Reading a nanobody interface with a DUF4326 protein

The target is a DUF4326 domain-containing protein from Mycobacteriaceae, and the binder is a nanobody of 112 residues.

Target sequence: MPERIQRKRTKGWKTPMCSCGCGTPARYVGRPGKWGNPFQVIETTPGHWSVIDENDVDYTEPPGGWTNKQRAMWKATGLYHNELVQWSEKHMMLPELRGHDLVCWCPLDSPCHADVLLHHANWDDAHA

Starting design: EVQLVESGGGLVQAGGSLRLSCVASGIRIYFLMLAWYRQPPGNERDWVATIFRNPTDYADSVKGRFTVSRDNAKNTLYLQMNSLEPEDTATYYCWDYFSMIWGQGTLVTVSS

Here is the predicted structure of the unmutated complex.
């Protein structure tokens, strides 16, 4: 089963080889690449998080922001899903991710757009 | 087709515990963003908890008392409910965000 892997900032950390046996490293799907999540979680005031896109459009629902960062991360993940399902050419691009482990910065116990990509890239295996 | 079937509801006294199950078919739950919702008698469905692979989130009213989990080998989503209160009385549904499919629901009644 392909997995999400958290990229670390620690000195010496290296992207692991993809567990599929393809002979290449796991695929980075964060920003600034084409698979990156344009819906960013930003601490706009101390202890309060907002979700803002690349065009500074604000998707934050509670006034002043969420006090729980995880709630903002869930929102950003859902927005990514909604954009991805509207992508008319997604079937042409998603095969490059099928069966591969995906790398992003998000902690493994936090929601991440990489898990949305895992679902959509492996659709046939999930429904087989 | 994707189908979700809940079970494990029943009558329980306040302070008690109950575990609900949601068995999925037609898709592997490993890839799903799944949630529990509940509908109290005469009210609308309220969100309870969500799980997407490993991360979980909970409504404030149940946090610390309820735990969502899954067993990929059994293709089953669970809701462990502890320290039940009469306000937890509802029909509980599982929901798949990606297929937009509800289960049929399972009734939980918490008596005082």
């Amino acid at each position: 089963m392909p997995e999400r892997i958290q990229r670390k900032r620690t000195k010496g950390w290296k992207t692991p080889m993809c567990s599929c046996g393809c002979g290449t490293p796991a695929r980075y799907v964060g920003r600034p690449g084409k698979w990156g999540n344009p819906f960013q979680v930003i601490e706009t005031t101390p202890g309060h998080w907002s979700v803002i896109d690349e065009n500074d459009v604000d998707y934050t629902e509670p006034p002043g922001g969420w006090t729980n960062k995880q709630r903002a991360m869930w929102k950003a993940t859902g927005l990514y899903h909604n954009e991805l399902v509207q992508w008319s050419e997604k079937h042409m691009m998603l095969p490059e991710l099928r069966g591969h482990d995906l790398v992003c910065w998000c902690p493994l116990d936090s929601p991440c757009h990489a898990d949305v990509l895992l679902h959509h890239a492996n659709w046939d295996d999930a429904h087989a | 087709e994707v189908q979700l079937v809940e079970s494990g509801g029943g009558l329980v006294q306040a302070g008690g515990s109950l575990r609900l199950s949601c068995v999925a078919s037609g898709i592997r739950i490993y890839f799903l963003m799944l949630a529990w919702y509940r509908q109290p008698p005469g009210n609308e469905r309220d969100w309870v908890a969500t799980i997407f692979r490993n991360p979980t989130d909970y409504a404030d009213s149940v946090k610390g008392r309820f735990t969502v989990s899954r067993d990929n080998a059994k293709n089953t989503l669970y809701l462990q409910m502890n320290s039940l209160e009469p306000e937890d009385t509802a029909t509980y549904y599982c929901w798949d965000y990606f297929s937009m499919i509800w289960g049929q629901g399972t009734l939980v009644t918490v008596s005082s």

Positions are numbered sequentially along each chain, without an antibody numbering scheme. The structures here are computed, so read every effect on binding as a prediction, never as a measurement.

The starting design lies across a largely helical face of the target. Its CDR1 sits where the target's two ends meet: binder I27 touches target A126 and H127, R28 and Y30 reach the N-terminus, and F31 lies among M1, H119, N122 and A126. Binder M33, T50, F52 and D57 gather around target W74, while P55 rests against the target loop from D109 to P111. Salt bridges join binder R53 to target D115, and binder D57 and D60 to target R71. From CDR3, F98 meets target H81 and H119. This design is the first running best, and each variant is made from, and compared with, the running best of the moment.

Variant 1. Once P to V at position 55 is introduced, the nanobody becomes a weaker binder in the prediction. The CDR2 proline sits against target D109, S110 and P111, but with valine the model cannot place the binder reliably. A branched side chain may fit poorly so close to that loop. Proline stays.

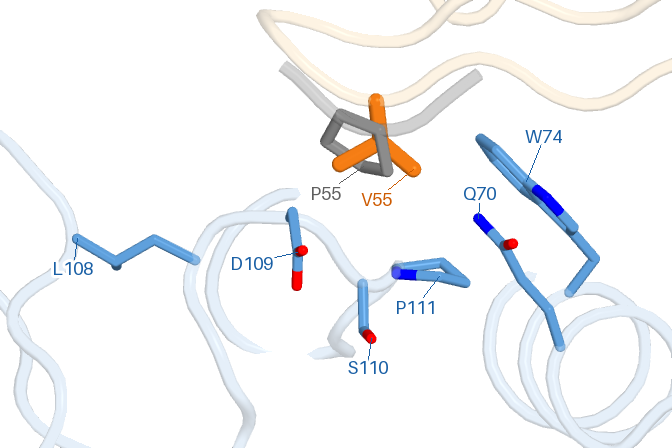
P to V at position 55 near target D109, S110 and P111, with the old side chain gray, the new one orange and target residues blue. These views use one predicted model apiece and draw its polar contacts as dashes; the text counts only contacts that most of the models share.

Variant 2. Here is the call for P to N at position 55: predicted binding is down. Asparagine offers a polar amide where proline offers a compact ring, and again no dependable binding geometry emerges. Since a polar and a nonpolar replacement both lose, shape may matter more than polarity here. The mutation is dropped.

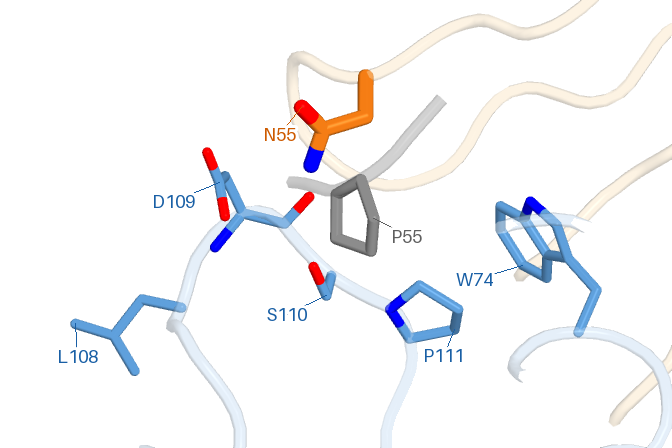
P to N at position 55, with target W74, D109, S110 and P111.

Variant 3. Incorporating D to E at position 57 is expected to reduce affinity. The CDR2 aspartate forms a salt bridge with target R71 and touches W74. Glutamate keeps the charge, yet the modeled complex becomes uncertain, so a negative charge alone is apparently not enough. Aspartate is retained.

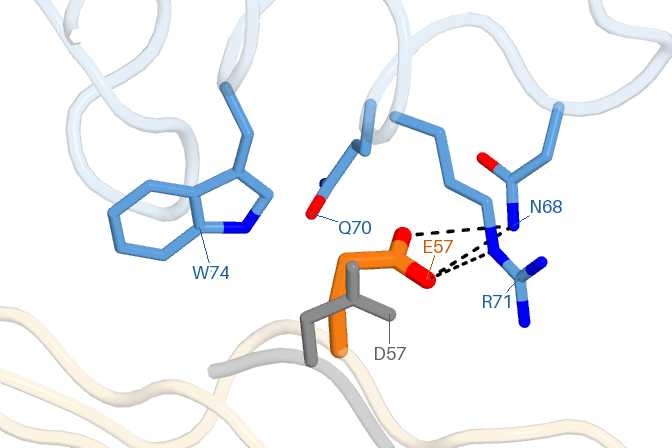
D to E at position 57, with target Q70, R71 and W74.

Variant 4. If you make T to P at position 56, computed binding to the target goes down. This CDR2 threonine only grazes target W74, so lost contact explains little, and the variant has no trustworthy placement to inspect. Proline removes a backbone NH and restricts the chain, which could disturb its neighbors. Threonine stays.

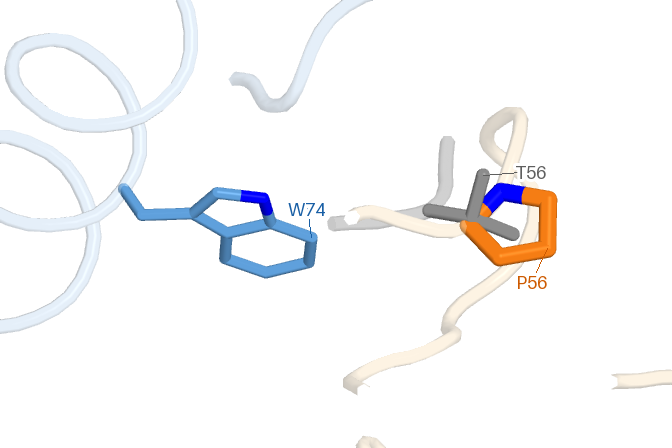
T to P at position 56, beside target W74.

Variant 5. With D to Q at position 57, the modeled grip on the target loosens. Glutamine cannot reproduce the salt bridge to target R71, and the binder's position is left unresolved. Charge cannot be the whole story, because glutamate also loses; perhaps a longer polar side chain sits awkwardly beside target W74. The running best is unchanged.

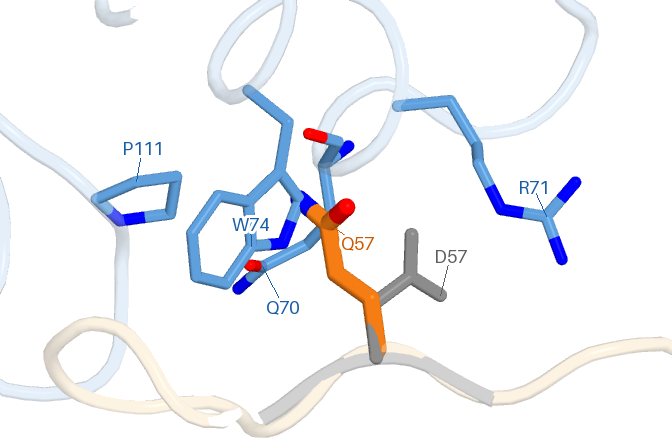
D to Q at position 57, overlaid on the earlier design's pose, with target R71 and W74.

Variant 6. For I to E at position 27, the predicted verdict is detrimental. The CDR1 isoleucine lays a nonpolar surface against target A126 and H127, whereas the glutamate variant finds no convincing way to dock. A carboxylate is costly to pull out of water and probably gains little here. It is not carried forward.

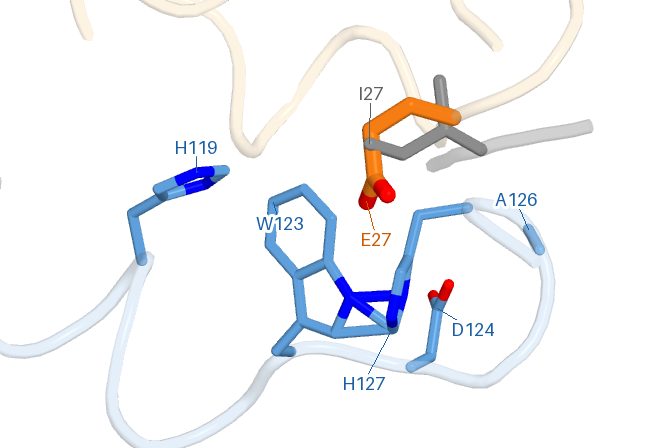
I to E at position 27, with target H119, W123, A126 and H127.

Variant 7. Once F to N at position 98 is introduced, the nanobody is predicted to be a weaker binder. The CDR3 phenylalanine rests against target H81 and H119, and without it the docking is uncertain. A small amide likely cannot replace the broad nonpolar face that these histidines meet. Phenylalanine stays.

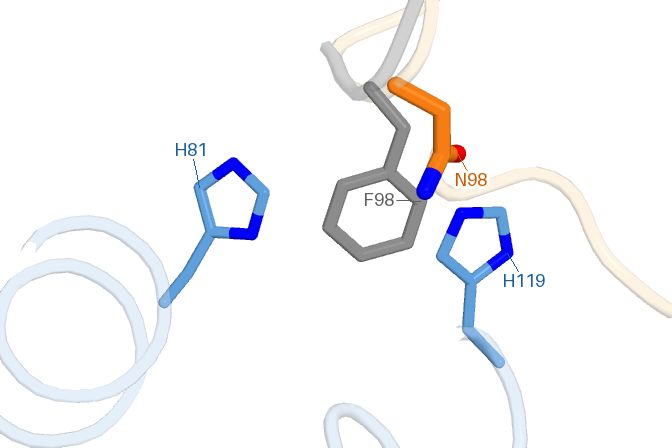
F to N at position 98, overlaid on the earlier design's pose, with target H81 and H119.

Variant 8. Here is the call for I to F at position 27: predicted binding is up by a wide margin. Phenylalanine keeps the contacts with target A126 and H127 and also reaches H119 and W123, while binder F31 picks up target L118. The larger, flat ring seems to suit this patch of aromatic side chains. This variant becomes the running best.

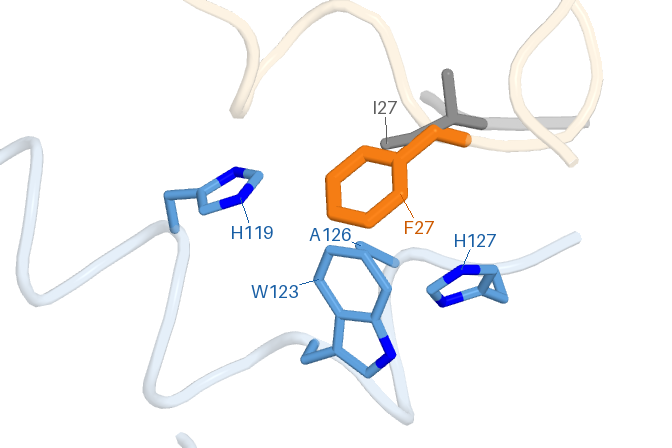
I to F at position 27, with target H119, W123, A126 and H127.

Variant 9. Incorporating F to Y at position 98 is expected to reduce affinity sharply. Only a hydroxyl is added to the ring that meets target H81 and H119, yet the model no longer settles on a binding arrangement. Together with the asparagine result, this suggests the site dislikes polar groups, though no modeled contact confirms it. F98 remains.

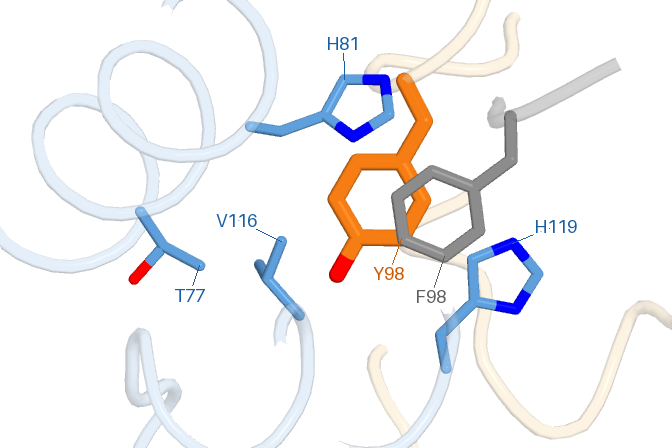
F to Y at position 98, with target H81, V116 and H119.

Variant 10. If you make F to R at position 31, computed binding goes down steeply. In the running best, this CDR1 ring nestles among target M1, P2, L118, H119, N122 and A126, and its backbone hydrogen bonds to H119. The arginine variant cannot be placed with confidence, plausibly because a flexible, charged chain fills this largely nonpolar niche badly. It is set aside.

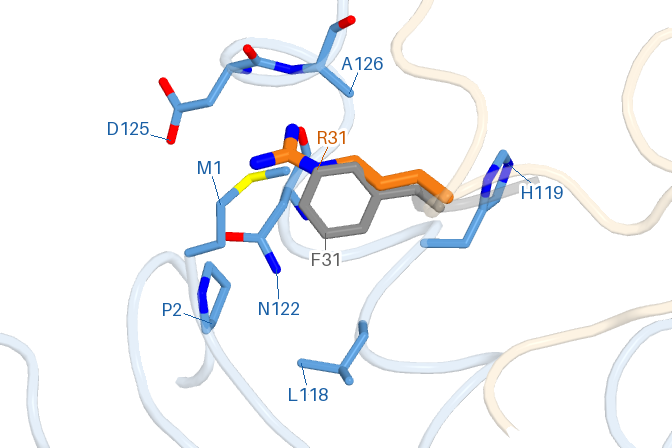
F to R at position 31, overlaid on the earlier design's pose, with target M1, P2, L118, H119 and N122.

Variant 11. With M to W at position 33, N to R at position 54 and D to M at position 57, the modeled grip tightens greatly. In CDR1, tryptophan extends methionine's contact with target W74 along the helix to T77 and G78. In CDR2, R54 leans on target L108, which asparagine only brushes. M57 gives up the salt bridge but still lies against target R71 and W74, so that bridge is dispensable in this combination. Fuller nonpolar packing is a plausible reason for the gain, but this variant cannot divide the credit. All three mutations enter the running best.

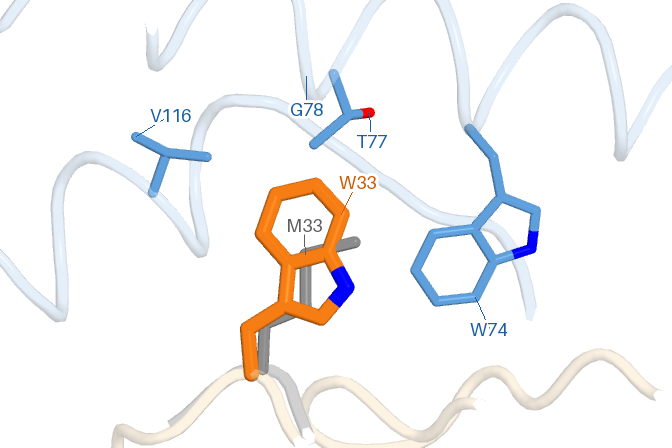
M to W at position 33, with target W74, T77, G78 and V116.

Variant 12. For F to S at position 31, T to G at position 50 and Y to S at position 58, the predicted verdict is strongly detrimental. S31 retains only a glancing touch on target H119, G50 hardly reaches W74, and position 58 loses its backbone hydrogen bond to R71. The binder shifts, and its F27 leaves target H119, W123 and A126. New contacts, from binder W33 to target H81 and V116 and from binder W47 to target W74, do not compensate. Shrinking these side chains together probably removes too much support, and none of the mutations is kept.

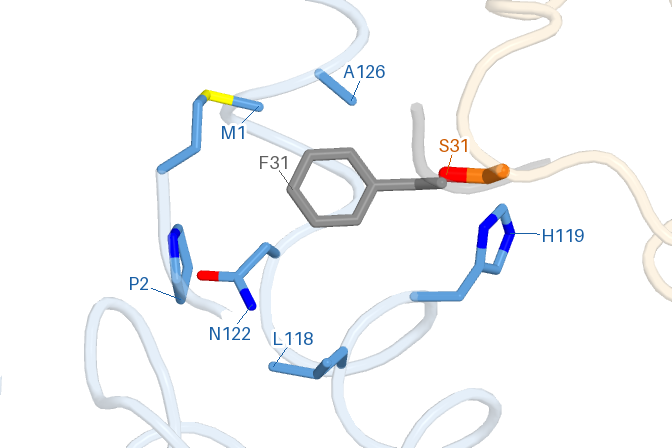
F to S at position 31, with target M1, P2, L118, H119, N122 and A126.

Variant 13. Once F to I at position 27 is introduced, the nanobody becomes a much weaker binder in the prediction. This reversion keeps target A126 and H127 but loses H119 and W123, and a new hydrogen bond from binder Y30 to target E3 does not make up for it. The ring's advantage thus holds in a second background, and F27 stays.

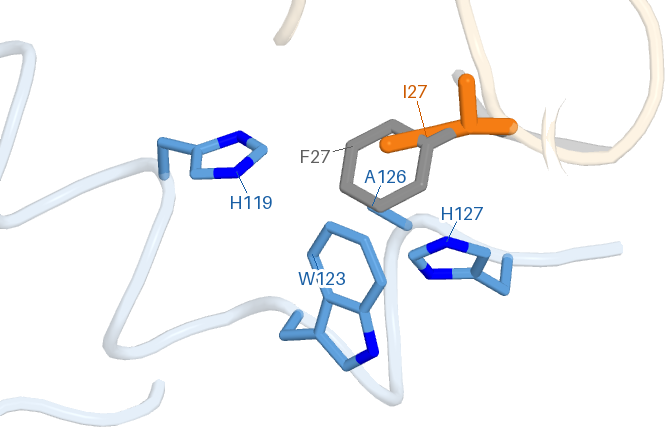
F to I at position 27, with target H119, W123, A126 and H127.

Variant 14. Here is the call for P to A at position 55: predicted binding is up. Proline, which in the running best also touches target W74, gives way to a methyl group that keeps W74, S110 and P111 but lets go of D109. The contacts alone do not explain the gain. Given the losses with valine and asparagine in the starting design, a tight space that prefers a small side chain is a reasonable inference. A55 joins the running best.

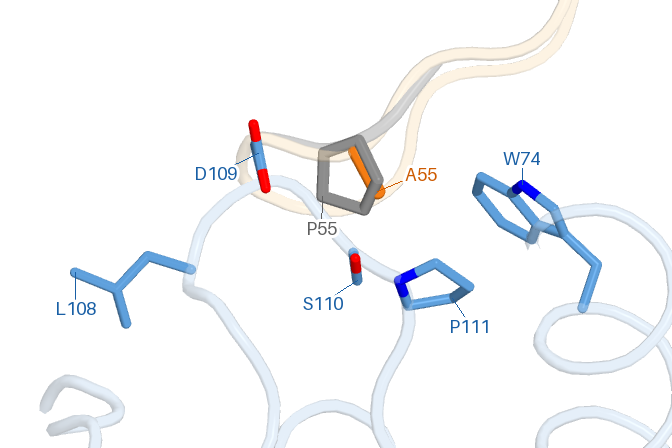
P to A at position 55, with target W74, D109, S110 and P111.

Variant 15. Incorporating W to Y at position 33 is expected to reduce affinity substantially. Tyrosine still meets target W74 but misses T77 and G78. Elsewhere, binder R28 loses target M1 and binder F31 loses P2 and L118, although binder Y30 gains a hydrogen bond to E3. The broader indole appears to cover the helix and steady CDR1 in a way that a single ring cannot. W33 is kept.

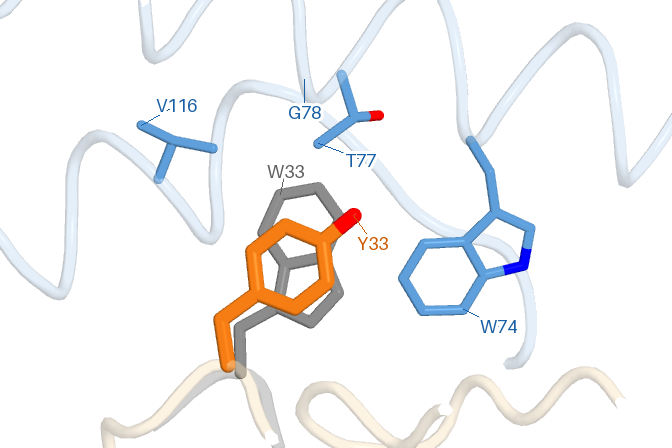
W to Y at position 33, with target W74, T77 and G78.

Variant 16. If you make T to G at position 50, computed binding goes down dramatically. Contact with target W74 almost vanishes, binder Y30 loses its hydrogen bond to the P2 backbone, and binder F31 loses P2 and L118. Binder M57 gains target Q70 and binder F98 gains H120, without rescuing the result. This mutation from variant 12 is therefore damaging by itself, perhaps because it leaves a gap beside W74 or loosens the backbone. Threonine stays.

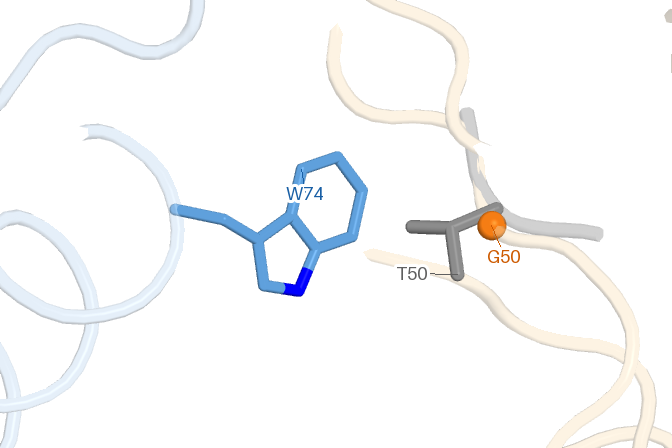
T to G at position 50, beside target W74.

Variant 17. With R to Y at position 54, the modeled grip neither tightens nor loosens appreciably. Arginine lies against target L108, whereas tyrosine just skims L108 and D109. Losing both the charge and the firmer contact costs little, which suggests a tolerant position at the rim. The running best keeps R54.

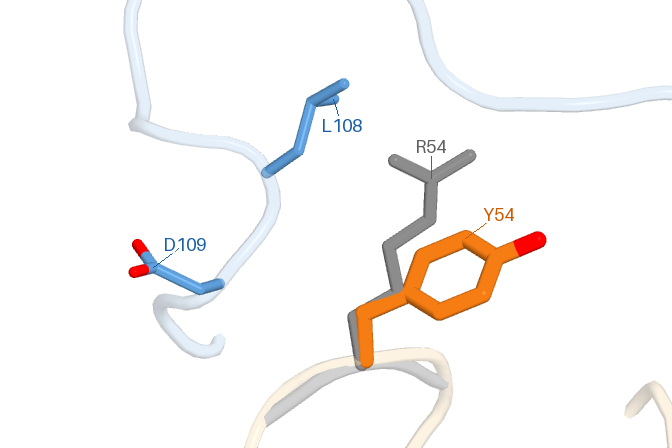
R to Y at position 54, with target L108 and D109.

Variant 18. For Y to F at position 30, F to Y at position 31 and R to L at position 53, the predicted verdict is detrimental. F30 still touches target M1 but loses the hydrogen bond to the P2 backbone. Y31 makes that bond instead, while giving up packing against P2 and N122. L53 remains beside target D115 but cannot form a salt bridge. Leaving that carboxylate without its partner may be costly, but the mutations are not tested separately. None is adopted.

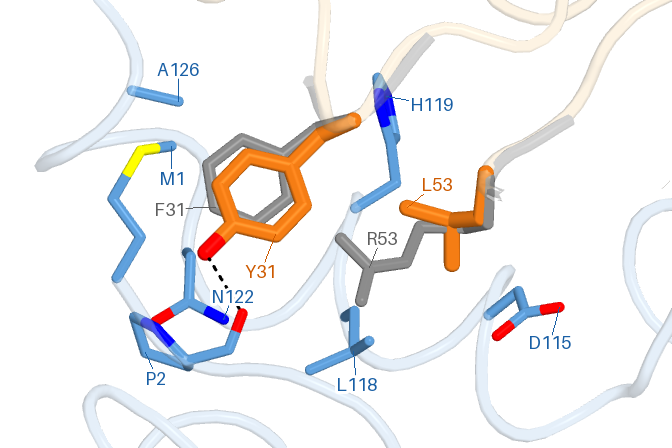
F to Y at position 31 and R to L at position 53, with target M1, P2, D115, H119 and N122.

The best design overall is variant 14, which has a confidently modeled interface and is predicted to bind far better than the start. It carries I to F at position 27, M to W at position 33, N to R at position 54, P to A at position 55 and D to M at position 57.

Final design: EVQLVESGGGLVQAGGSLRLSCVASGFRIYFLWLAWYRQPPGNERDWVATIFRRATMYADSVKGRFTVSRDNAKNTLYLQMNSLEPEDTATYYCWDYFSMIWGQGTLVTVSS

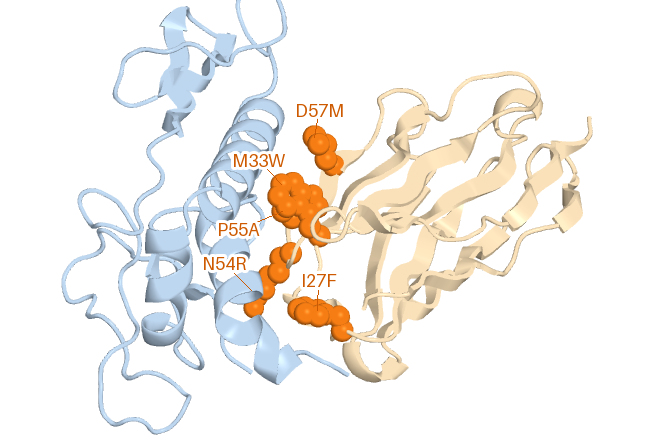
The whole final complex, with the target pale blue, the binder pale orange and side chains that differ from the start as orange spheres.

For this target, the predictions favor large rings at several binder positions: phenylalanine at 27 against target H119 and W123, phenylalanine at 31 between the target's N-terminus and last helix, tryptophan at 33 along target W74 to G78, and phenylalanine at 98 against target H81 and H119. Around target W74 they favor threonine at binder position 50 and a small alanine at 55, with methionine at 57 supported only in combination. Binder position 54 looks tolerant. The hydrogen bond from binder Y30 to target P2 and the salt bridge from binder R53 to target D115 seem worth preserving, although neither is tested alone. The predictions argue against charge at binder positions 27 and 31, polar groups at 98, tyrosine at 33, glycine at 50, valine or asparagine at 55, proline at 56, and glutamate or glutamine at 57.